# Mutating a minibinder against a Virgibacillus glutaredoxin family protein

The target is a glutaredoxin family protein from Virgibacillus.

Target sequence: MNERNVIVYVSDDCSQCDKLLAHLNTLNVNFQTKNVSENHEYMEQLQEKGVFGTPVTFVDDQMVLGLQKNKINRILSAGNQGSTFFSSEYGSY

Starting binder: DEEEESSSDKYKKLAKKLYKELKELLKEYGLDGFDLEVEYIDGLFIFRLYDSDHRLYVVIEVDDDEDPEEVRKNIIEYFKEAFKNFAELIKKNN

Here is the predicted structure of the unmutated complex.
């Protein structure tokens, strides 16, 4: 069936990240990881989106902040019409 | 006497507890000069952290059947890293 684009931003020494990755593995979901501790450009990508914490999971256009297993399950089940509402915004002047 | 604590009421109480815990966490990262607001409205936690130059807004949805203690723990753990990284960005831009 249609392949979902799943990207997880993680960091070193992050137990929430470890738990999230383990959860995704139990679901047999293909995903990419981007470790912000190993590549600063990944942290910049997150911060351009207004996000400062990890883990953060992107399923296509939908963002899930932190360790939220039930939200991830719901989004994967519902496709792009999930009912989860997440937002993180940063601004400066 | 017949008051029952709804899911909404226990999450509103949790929002007050989160406010206190996050205020202490802000001090740990040198962000105690920022204003913090934590609200719970209709299934959403809304976090606003701001001063005259910067603002960080975060919204996290919570399901009716989630354990408030698990919710609290997961939110606090997320913000421990988020505040650390936010503080580093602010220092880098000074």
């Amino acid at each position: 069936m249609n392949e979902r684009n799943v990207i997880v931003y993680v960091s070193d020494d992050c137990s929430q990240c470890d738990k999230l990755l383990a959860h995704l593995n139990t679901l047999n979901v293909n995903f990419q990881t981007k470790n912000v501790s190993e590549n600063h450009e990944y942290m910049e990508q997150l911060q351009e989106k207004g996000v400062f914490g990890t883990p953060v999971t992107f399923v296509d256009d939908q963002m899930v902040l932190g360790l939220q297993k039930n939200k991830i399950n719901r989004i994967l089940s519902a496709g792009n019409q999930g009912s989860t509402f997440f937002s993180s915004e940063y601004g400066s002047y | 006497d017949e008051e029952e604590e709804s899911s909404s009421d226990k999450y509103k109480k949790l929002a007050k507890k989160l406010y206190k815990e996050l205020k202490e966490l802000l001090k740990e990262y040198g962000l105690d000069g920022f204003d913090l607001e934590v609200e719970y409205i209709d299934g959403l936690f809304i976090f606003r952290l701001y001063d005259s130059d910067h603002r960080l807004y975060v919204v996290i949805e919570v399901d009716d059947d989630e354990d408030p203690e698990e919710v609290r723990k997961n939110i606090i753990e997320y913000f421990k890293e988020a505040f650390k990284n936010f503080a580093e960005l602010i220092k880098k831009n000074n």

All structures and binding changes here were computed, and none was measured.

## 1. D63L and L89Y

Carrying D63L and L89Y, the binder was predicted to bind better than the starting design. In a binder loop, D63 had formed a salt bridge with target R74, whereas leucine lay against R74 and N70. On binder helix 2, tyrosine kept L89's contacts with target F52 and Y90 and also reached Q47. Either added surface could have helped. This mutant became the template, the best design so far and the base for further mutations.

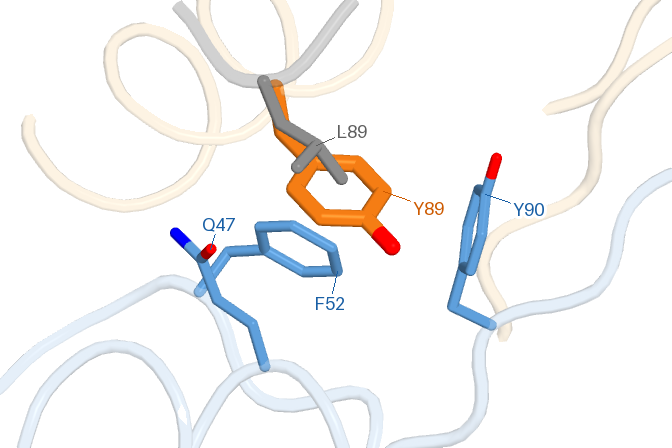
L89Y beside target Q47, F52 and Y90, with the old side chain gray, the new one orange and the target's residues blue. Here and below, any dashes link polar atoms that lie close in one sampled model; the text counts only contacts that most of the models share.

## 2. Y89A

Once Y89A was introduced, the binder became a weaker binder in the prediction. Alanine still touched target F52 but fell short of Q47 and Y90, and binder H54 and L56 also lost contact with Y90. A large side chain probably holds this aromatic cluster together. Y89 stayed.

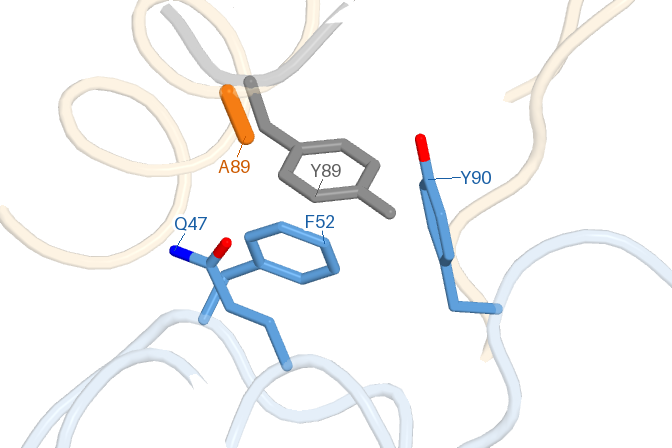
Y89A with target Q47, F52 and Y90.

## 3. A82N and Y89N

For mutant A82N/Y89N, predicted target binding was greatly diminished. Both helix 2 positions had rested on target F52, and the mutant could not be placed reliably, so its contacts are unknown. Polar amides plausibly suit that aromatic surface poorly, though the blame cannot be divided. The pair was dropped.

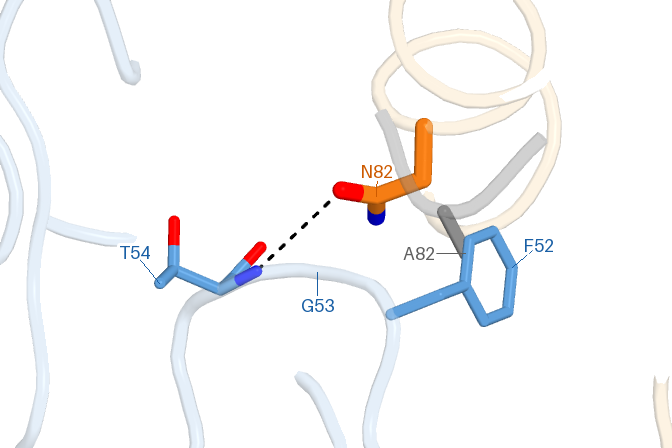
A82N near target F52, G53 and T54.

## 4. N74M

With N74M, the modelled complex seemed more tightly bound. The helix 2 asparagine had hydrogen-bonded to target Q16 and the L67 backbone. Methionine gave up those bonds and lay along the target's G66, L67 and Q68 loop, while binder E66 gained a hydrogen bond to target N70. Flexible nonpolar coverage apparently outweighed the polar contacts. This became the template.

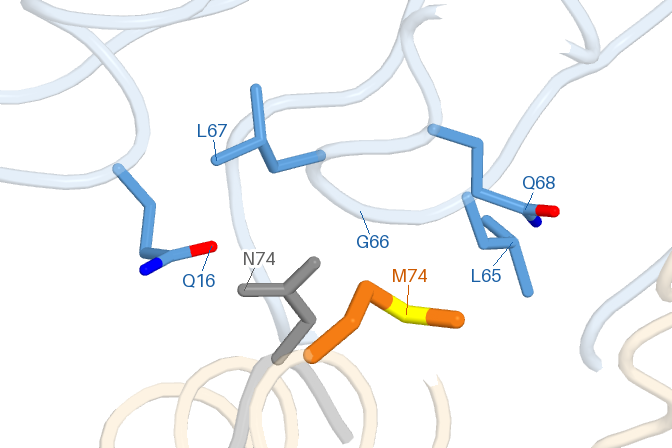
N74M among target Q16, L65, G66, L67 and Q68.

## 5. E77Y

Carrying E77Y, the binder was expected to bind like the template. Tyrosine kept this helix 2 position's contact with target Q16, added C14 and hydrogen-bonded to the S15 backbone. Elsewhere, binder R55 lost a hydrogen bond to target Y93. The extra contacts brought no clear benefit, and E77 was retained.

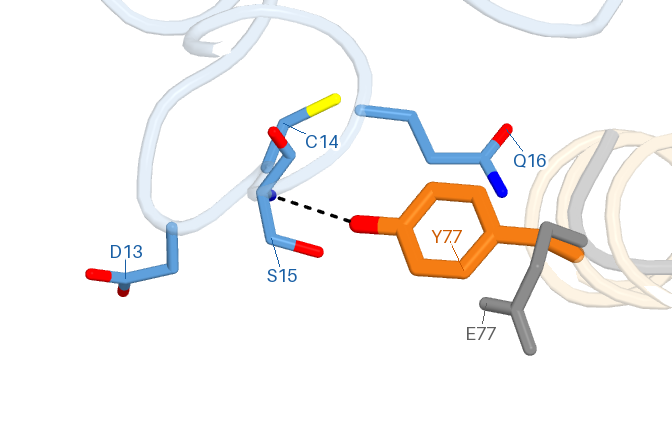
E77Y beside target C14, S15 and Q16.

## 6. V58I and I90G

Once V58I and I90G were introduced, predicted binding became weaker. On binder strand 3, isoleucine firmed up valine's faint contact with target S88. On helix 2, glycine removed a marginal contact with target Y90. Binder H54 and R55 lost hydrogen bonds to target Y90 and Y93, respectively. Glycine may have loosened the helix, but neither mutation was tested alone, and neither was kept.

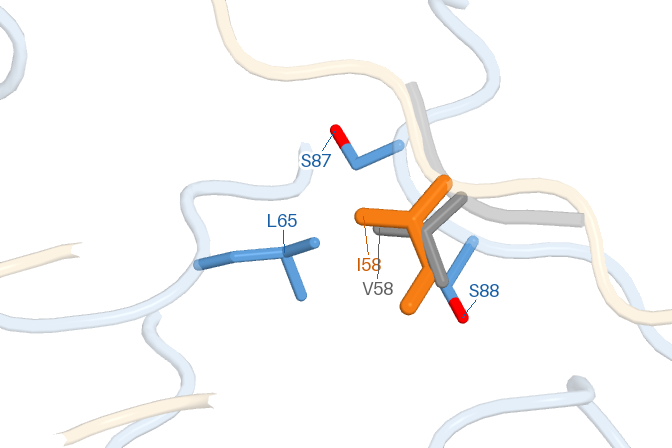
V58I with target L65, S87 and S88.

## 7. L56N

For mutant L56N, computed target binding was diminished. The strand 3 leucine had nestled against target F52 and Y90, while asparagine only brushed G50, F52 and E89. Despite new contacts farther along the strand, binder D53, R55 and Y57 lost their backbone pairing with target Y93, G91 and E89. Leucine likely anchors that pairing, and it stayed.

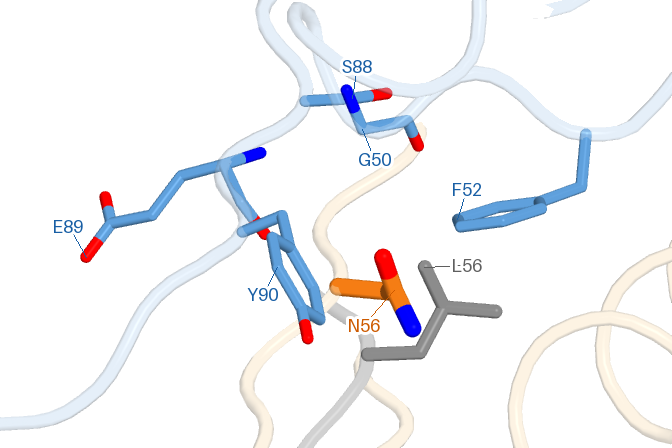
L56N near target G50, F52, E89 and Y90.

## 8. E61I

With E61I, the predicted complex seemed more loosely bound. This strand 3 glutamate had formed a salt bridge with target K71. Isoleucine touched K71 and F85 but could not pair with the lysine's charge, which probably explains the loss. The template kept E61.

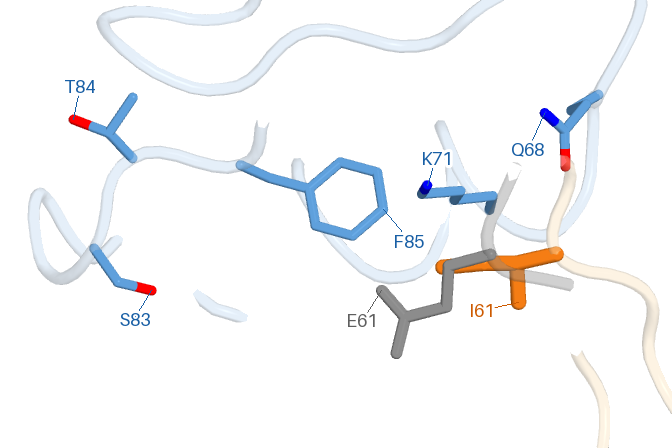
E61I beside target K71 and F85.

## 9. E81A

Carrying E81A, the binder was predicted to bind better than the template. The helix 2 glutamate had hydrogen-bonded to target S11 and T54, including the T54 backbone. Alanine simply sat against target G53, and binder N85 gained contact with target M43. Burying a carboxylate may have cost more than its hydrogen bonds repaid, or the smaller residue may have let the helix settle. This became the template.

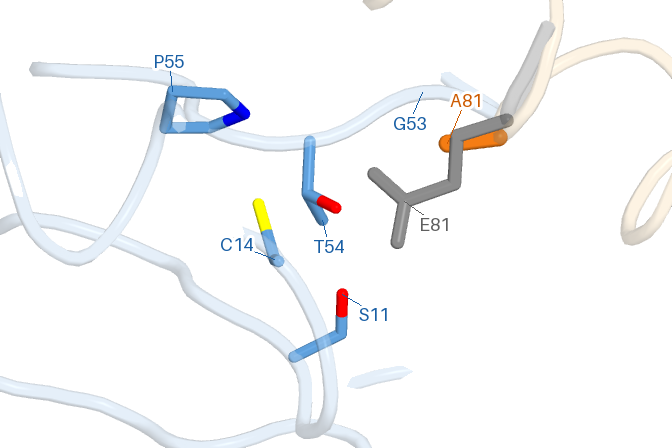
E81A with target S11, G53 and T54.

## 10. E77Y and A82T

Once E77Y and A82T were introduced, the binder became weaker in the model. Tyrosine again reached target C14 and S15, and threonine kept alanine's contact with F52. However, binder D53 and R55 lost their backbone bonds to target Y93 and G91. Since E77Y alone had been neutral, suspicion fell on A82T. Neither was adopted.

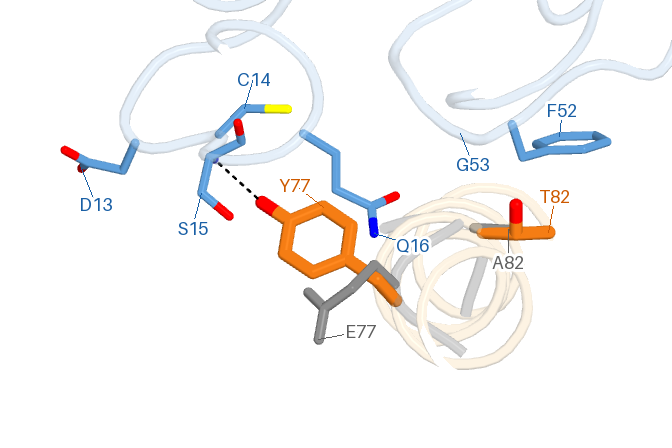
E77Y and A82T near target C14, S15, Q16 and F52.

## 11. Y57M

For mutant Y57M, predicted target binding was sharply diminished. The strand 3 tyrosine had lain against target E89 and paired with its backbone. Methionine touched Y93 instead as the binder shifted, and the backbone bonds to target G91 and Y93 also disappeared. Binder D65 gained contacts with target N70 and R74, without making up the loss. The ring may help keep the strands aligned, and Y57 stayed.

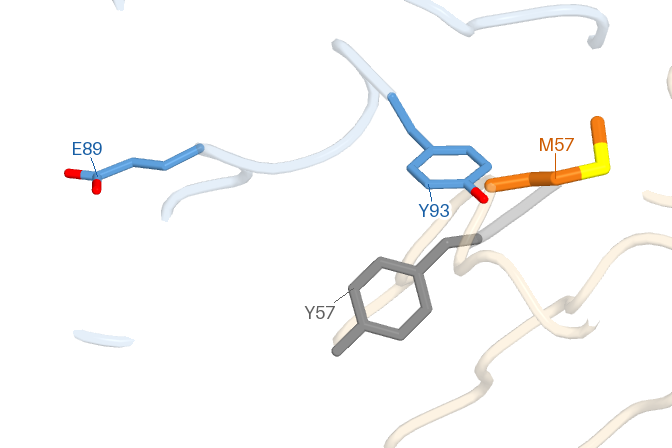
Y57M with target E89 and Y93.

## 12. A82T

With A82T alone, the modelled complex seemed more loosely bound. Threonine still touched target F52, but binder Y78 lost its hydrogen bond to the target G53 backbone, and binder A81 lost contact with G53. The branched side chain probably pushed helix 2 off this loop, consistent with the earlier setbacks involving larger residues here. A82 stayed.

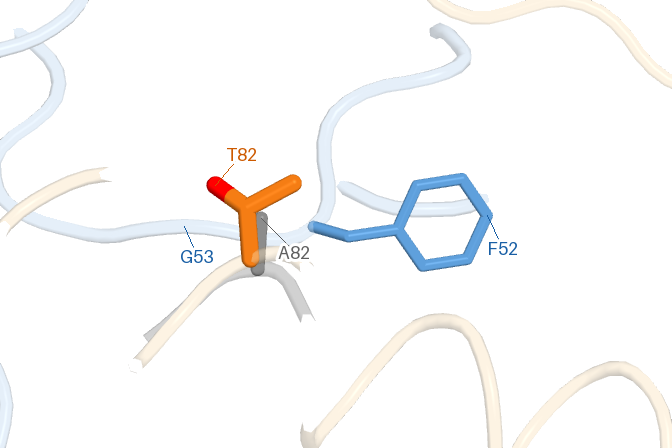
A82T beside target F52 and G53.

## 13. Y57H

Carrying Y57H, the binder was expected to bind like the template. Histidine lost tyrosine's packing against target E89 but, unlike methionine, preserved the backbone hydrogen bond. This suggests that the strand pairing matters most and that a smaller ring can support it. The template was unchanged.

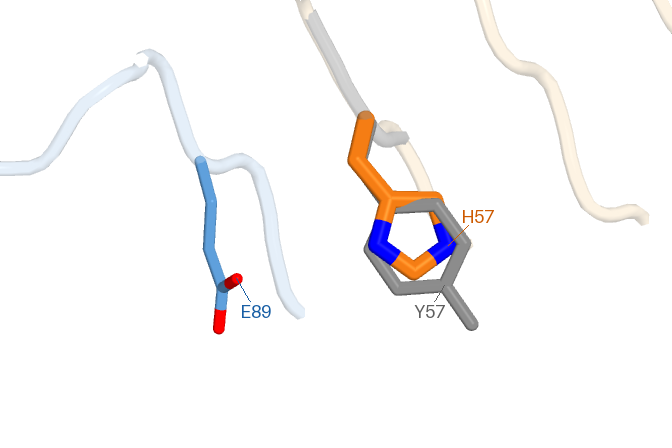
Y57H next to target E89.

## 14. L63S and I75V

Once L63S and I75V were introduced, the binder became a much weaker binder in the prediction. L63 had lain against target N70, K71 and R74, whereas serine hydrogen-bonded to R74 and, through backbone, to Q68. The binder shifted and lost its pairing with target G91 and Y93. Position 75 on helix 2 had no lasting target contact in either form. Losing leucine's packing is a plausible cause, but an effect of valine on the fold cannot be excluded. Both were discarded.

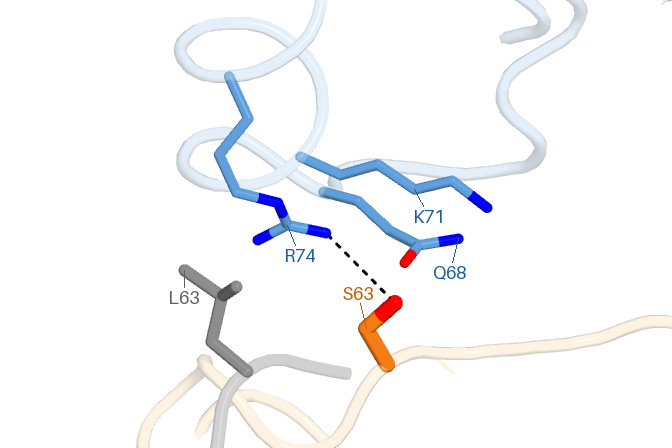
L63S with target Q68, K71 and R74, the old binder overlaid on the new pose.

## 15. D53E

For mutant D53E, computed target binding was essentially preserved. The longer loop residue lost aspartate's backbone bond to target Y93, so this outermost link of the pairing seemed dispensable on its own. D53 was retained.

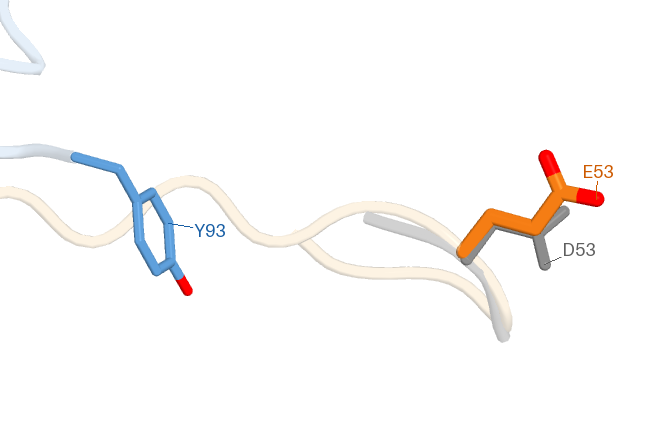
D53E near target Y93.

## 16. I60V

With I60V, the predicted complex seemed more loosely bound. The shorter strand 3 side chain still met target L65, but neighboring binder E61 lost its packing and backbone bond with target K71. Binder R55 also lost packing against target G91, while binder D65 gained a salt bridge to target R74. Isoleucine's extra carbon may help seat the strand, and it was kept.

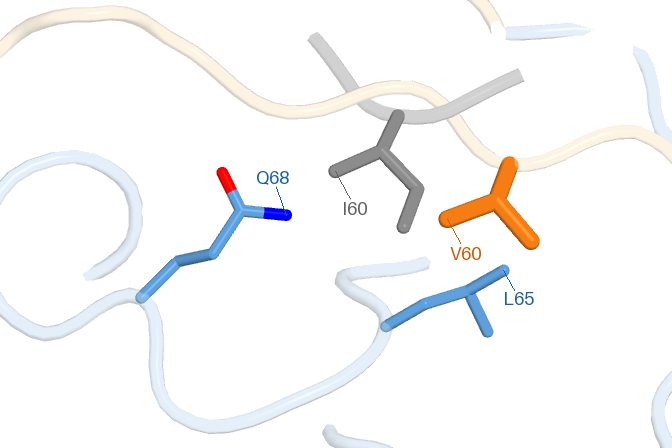
I60V beside target L65 and Q68.

## 17. Y57M and L63S

Carrying Y57M and L63S, the binder was predicted to bind far worse than the template. Methionine lost the pairing with target E89 and only grazed G50, while serine made just faint contact with target Q68 and R74. The backbone bonds to target G91 and Y93 went too. Y57M alone had already caused a large drop, so serine's share was unclear. The pair was dropped.

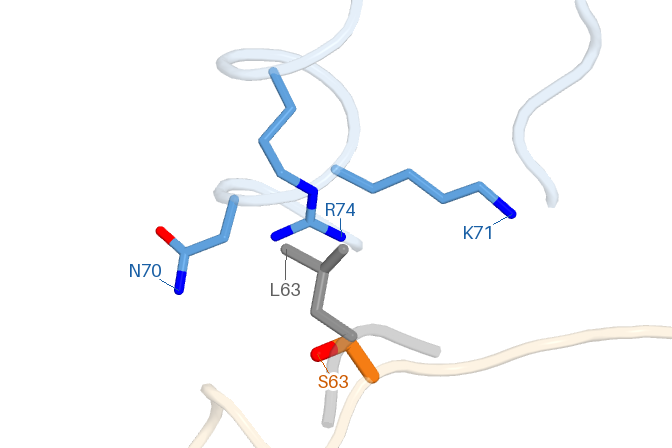
L63S with target N70, K71 and R74.

## 18. K73R

Once K73R was introduced, the binder became neither tighter nor weaker in the model. Both positively charged side chains only skimmed target Q16 from helix 2, so the swap probably had little to act on. K73 stayed.

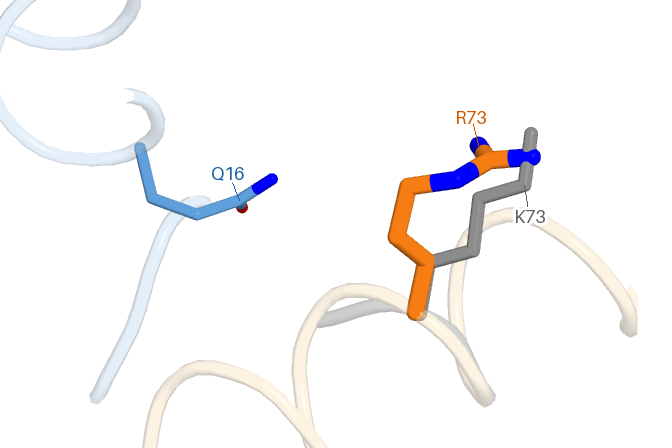
K73R near target Q16.

## 19. S52A

For mutant S52A, predicted target binding was about the same. Either loop residue lay just within reach of target Y93, suggesting that the hydroxyl contributed little. A new contact between binder E61 and target T84 made no evident difference, and the template stood.

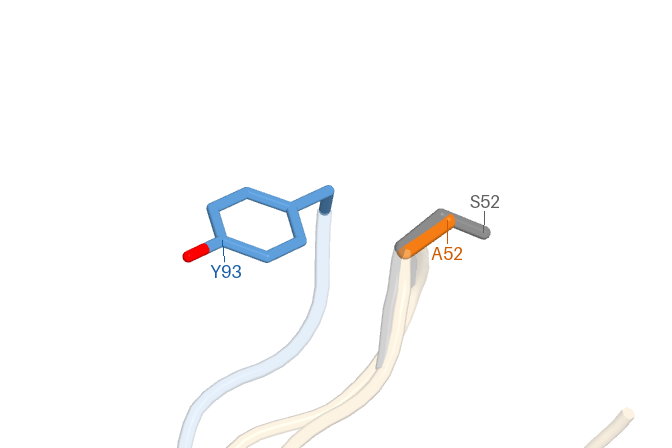
S52A near target Y93.

## The best design and what this target wants

The best design was mutant 9, carrying D63L, N74M, E81A and L89Y. It was predicted to bind far better than the start, with a confidently modelled interface.

Final binder: DEEEESSSDKYKKLAKKLYKELKELLKEYGLDGFDLEVEYIDGLFIFRLYDSDHRLYVVIEVLDDEDPEEVRKMIIEYFKAAFKNFAEYIKKNN

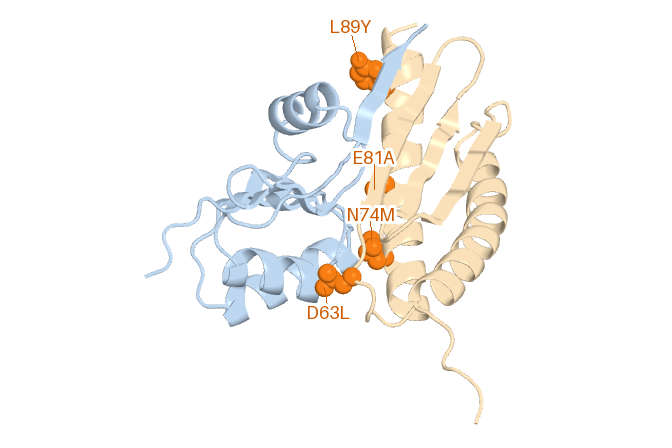
The whole final complex, with the target pale blue, the binder pale orange and the side chains that differ from the start as orange spheres.

The predictions favored a binder whose strand 3 paired with the target's C-terminal stretch, through binder R55, Y57 and V59 to target G91, E89 and S87. Position 57 did best with a ring, either tyrosine or histidine. Around target F52 and Y90, they favored leucine at binder 56 and a large side chain at 89, where tyrosine beat alanine. Binder F86 also lay in this cluster, though it was never varied.

Where helix 2 crossed target F52 and G53, alanine was preferred at binder 81 and 82, beside Y78 and its bond to the G53 backbone. Nonpolar side chains suited the target's L65 to Q68 stretch, with isoleucine at binder 60 and methionine at 74. Binder 61 favored glutamate opposite target K71. Leucine at 63 looked useful against target N70, K71 and R74, although it was never changed alone.

The modelled results argued against adding bulk at binder 82, putting small or polar residues into the aromatic cluster, removing the charge at 61, or disturbing the central strand pairing. The substitutions tried at binder 52, 53, 73 and 77 changed little, and extra hydrogen bonds alone were a poor guide to predicted affinity.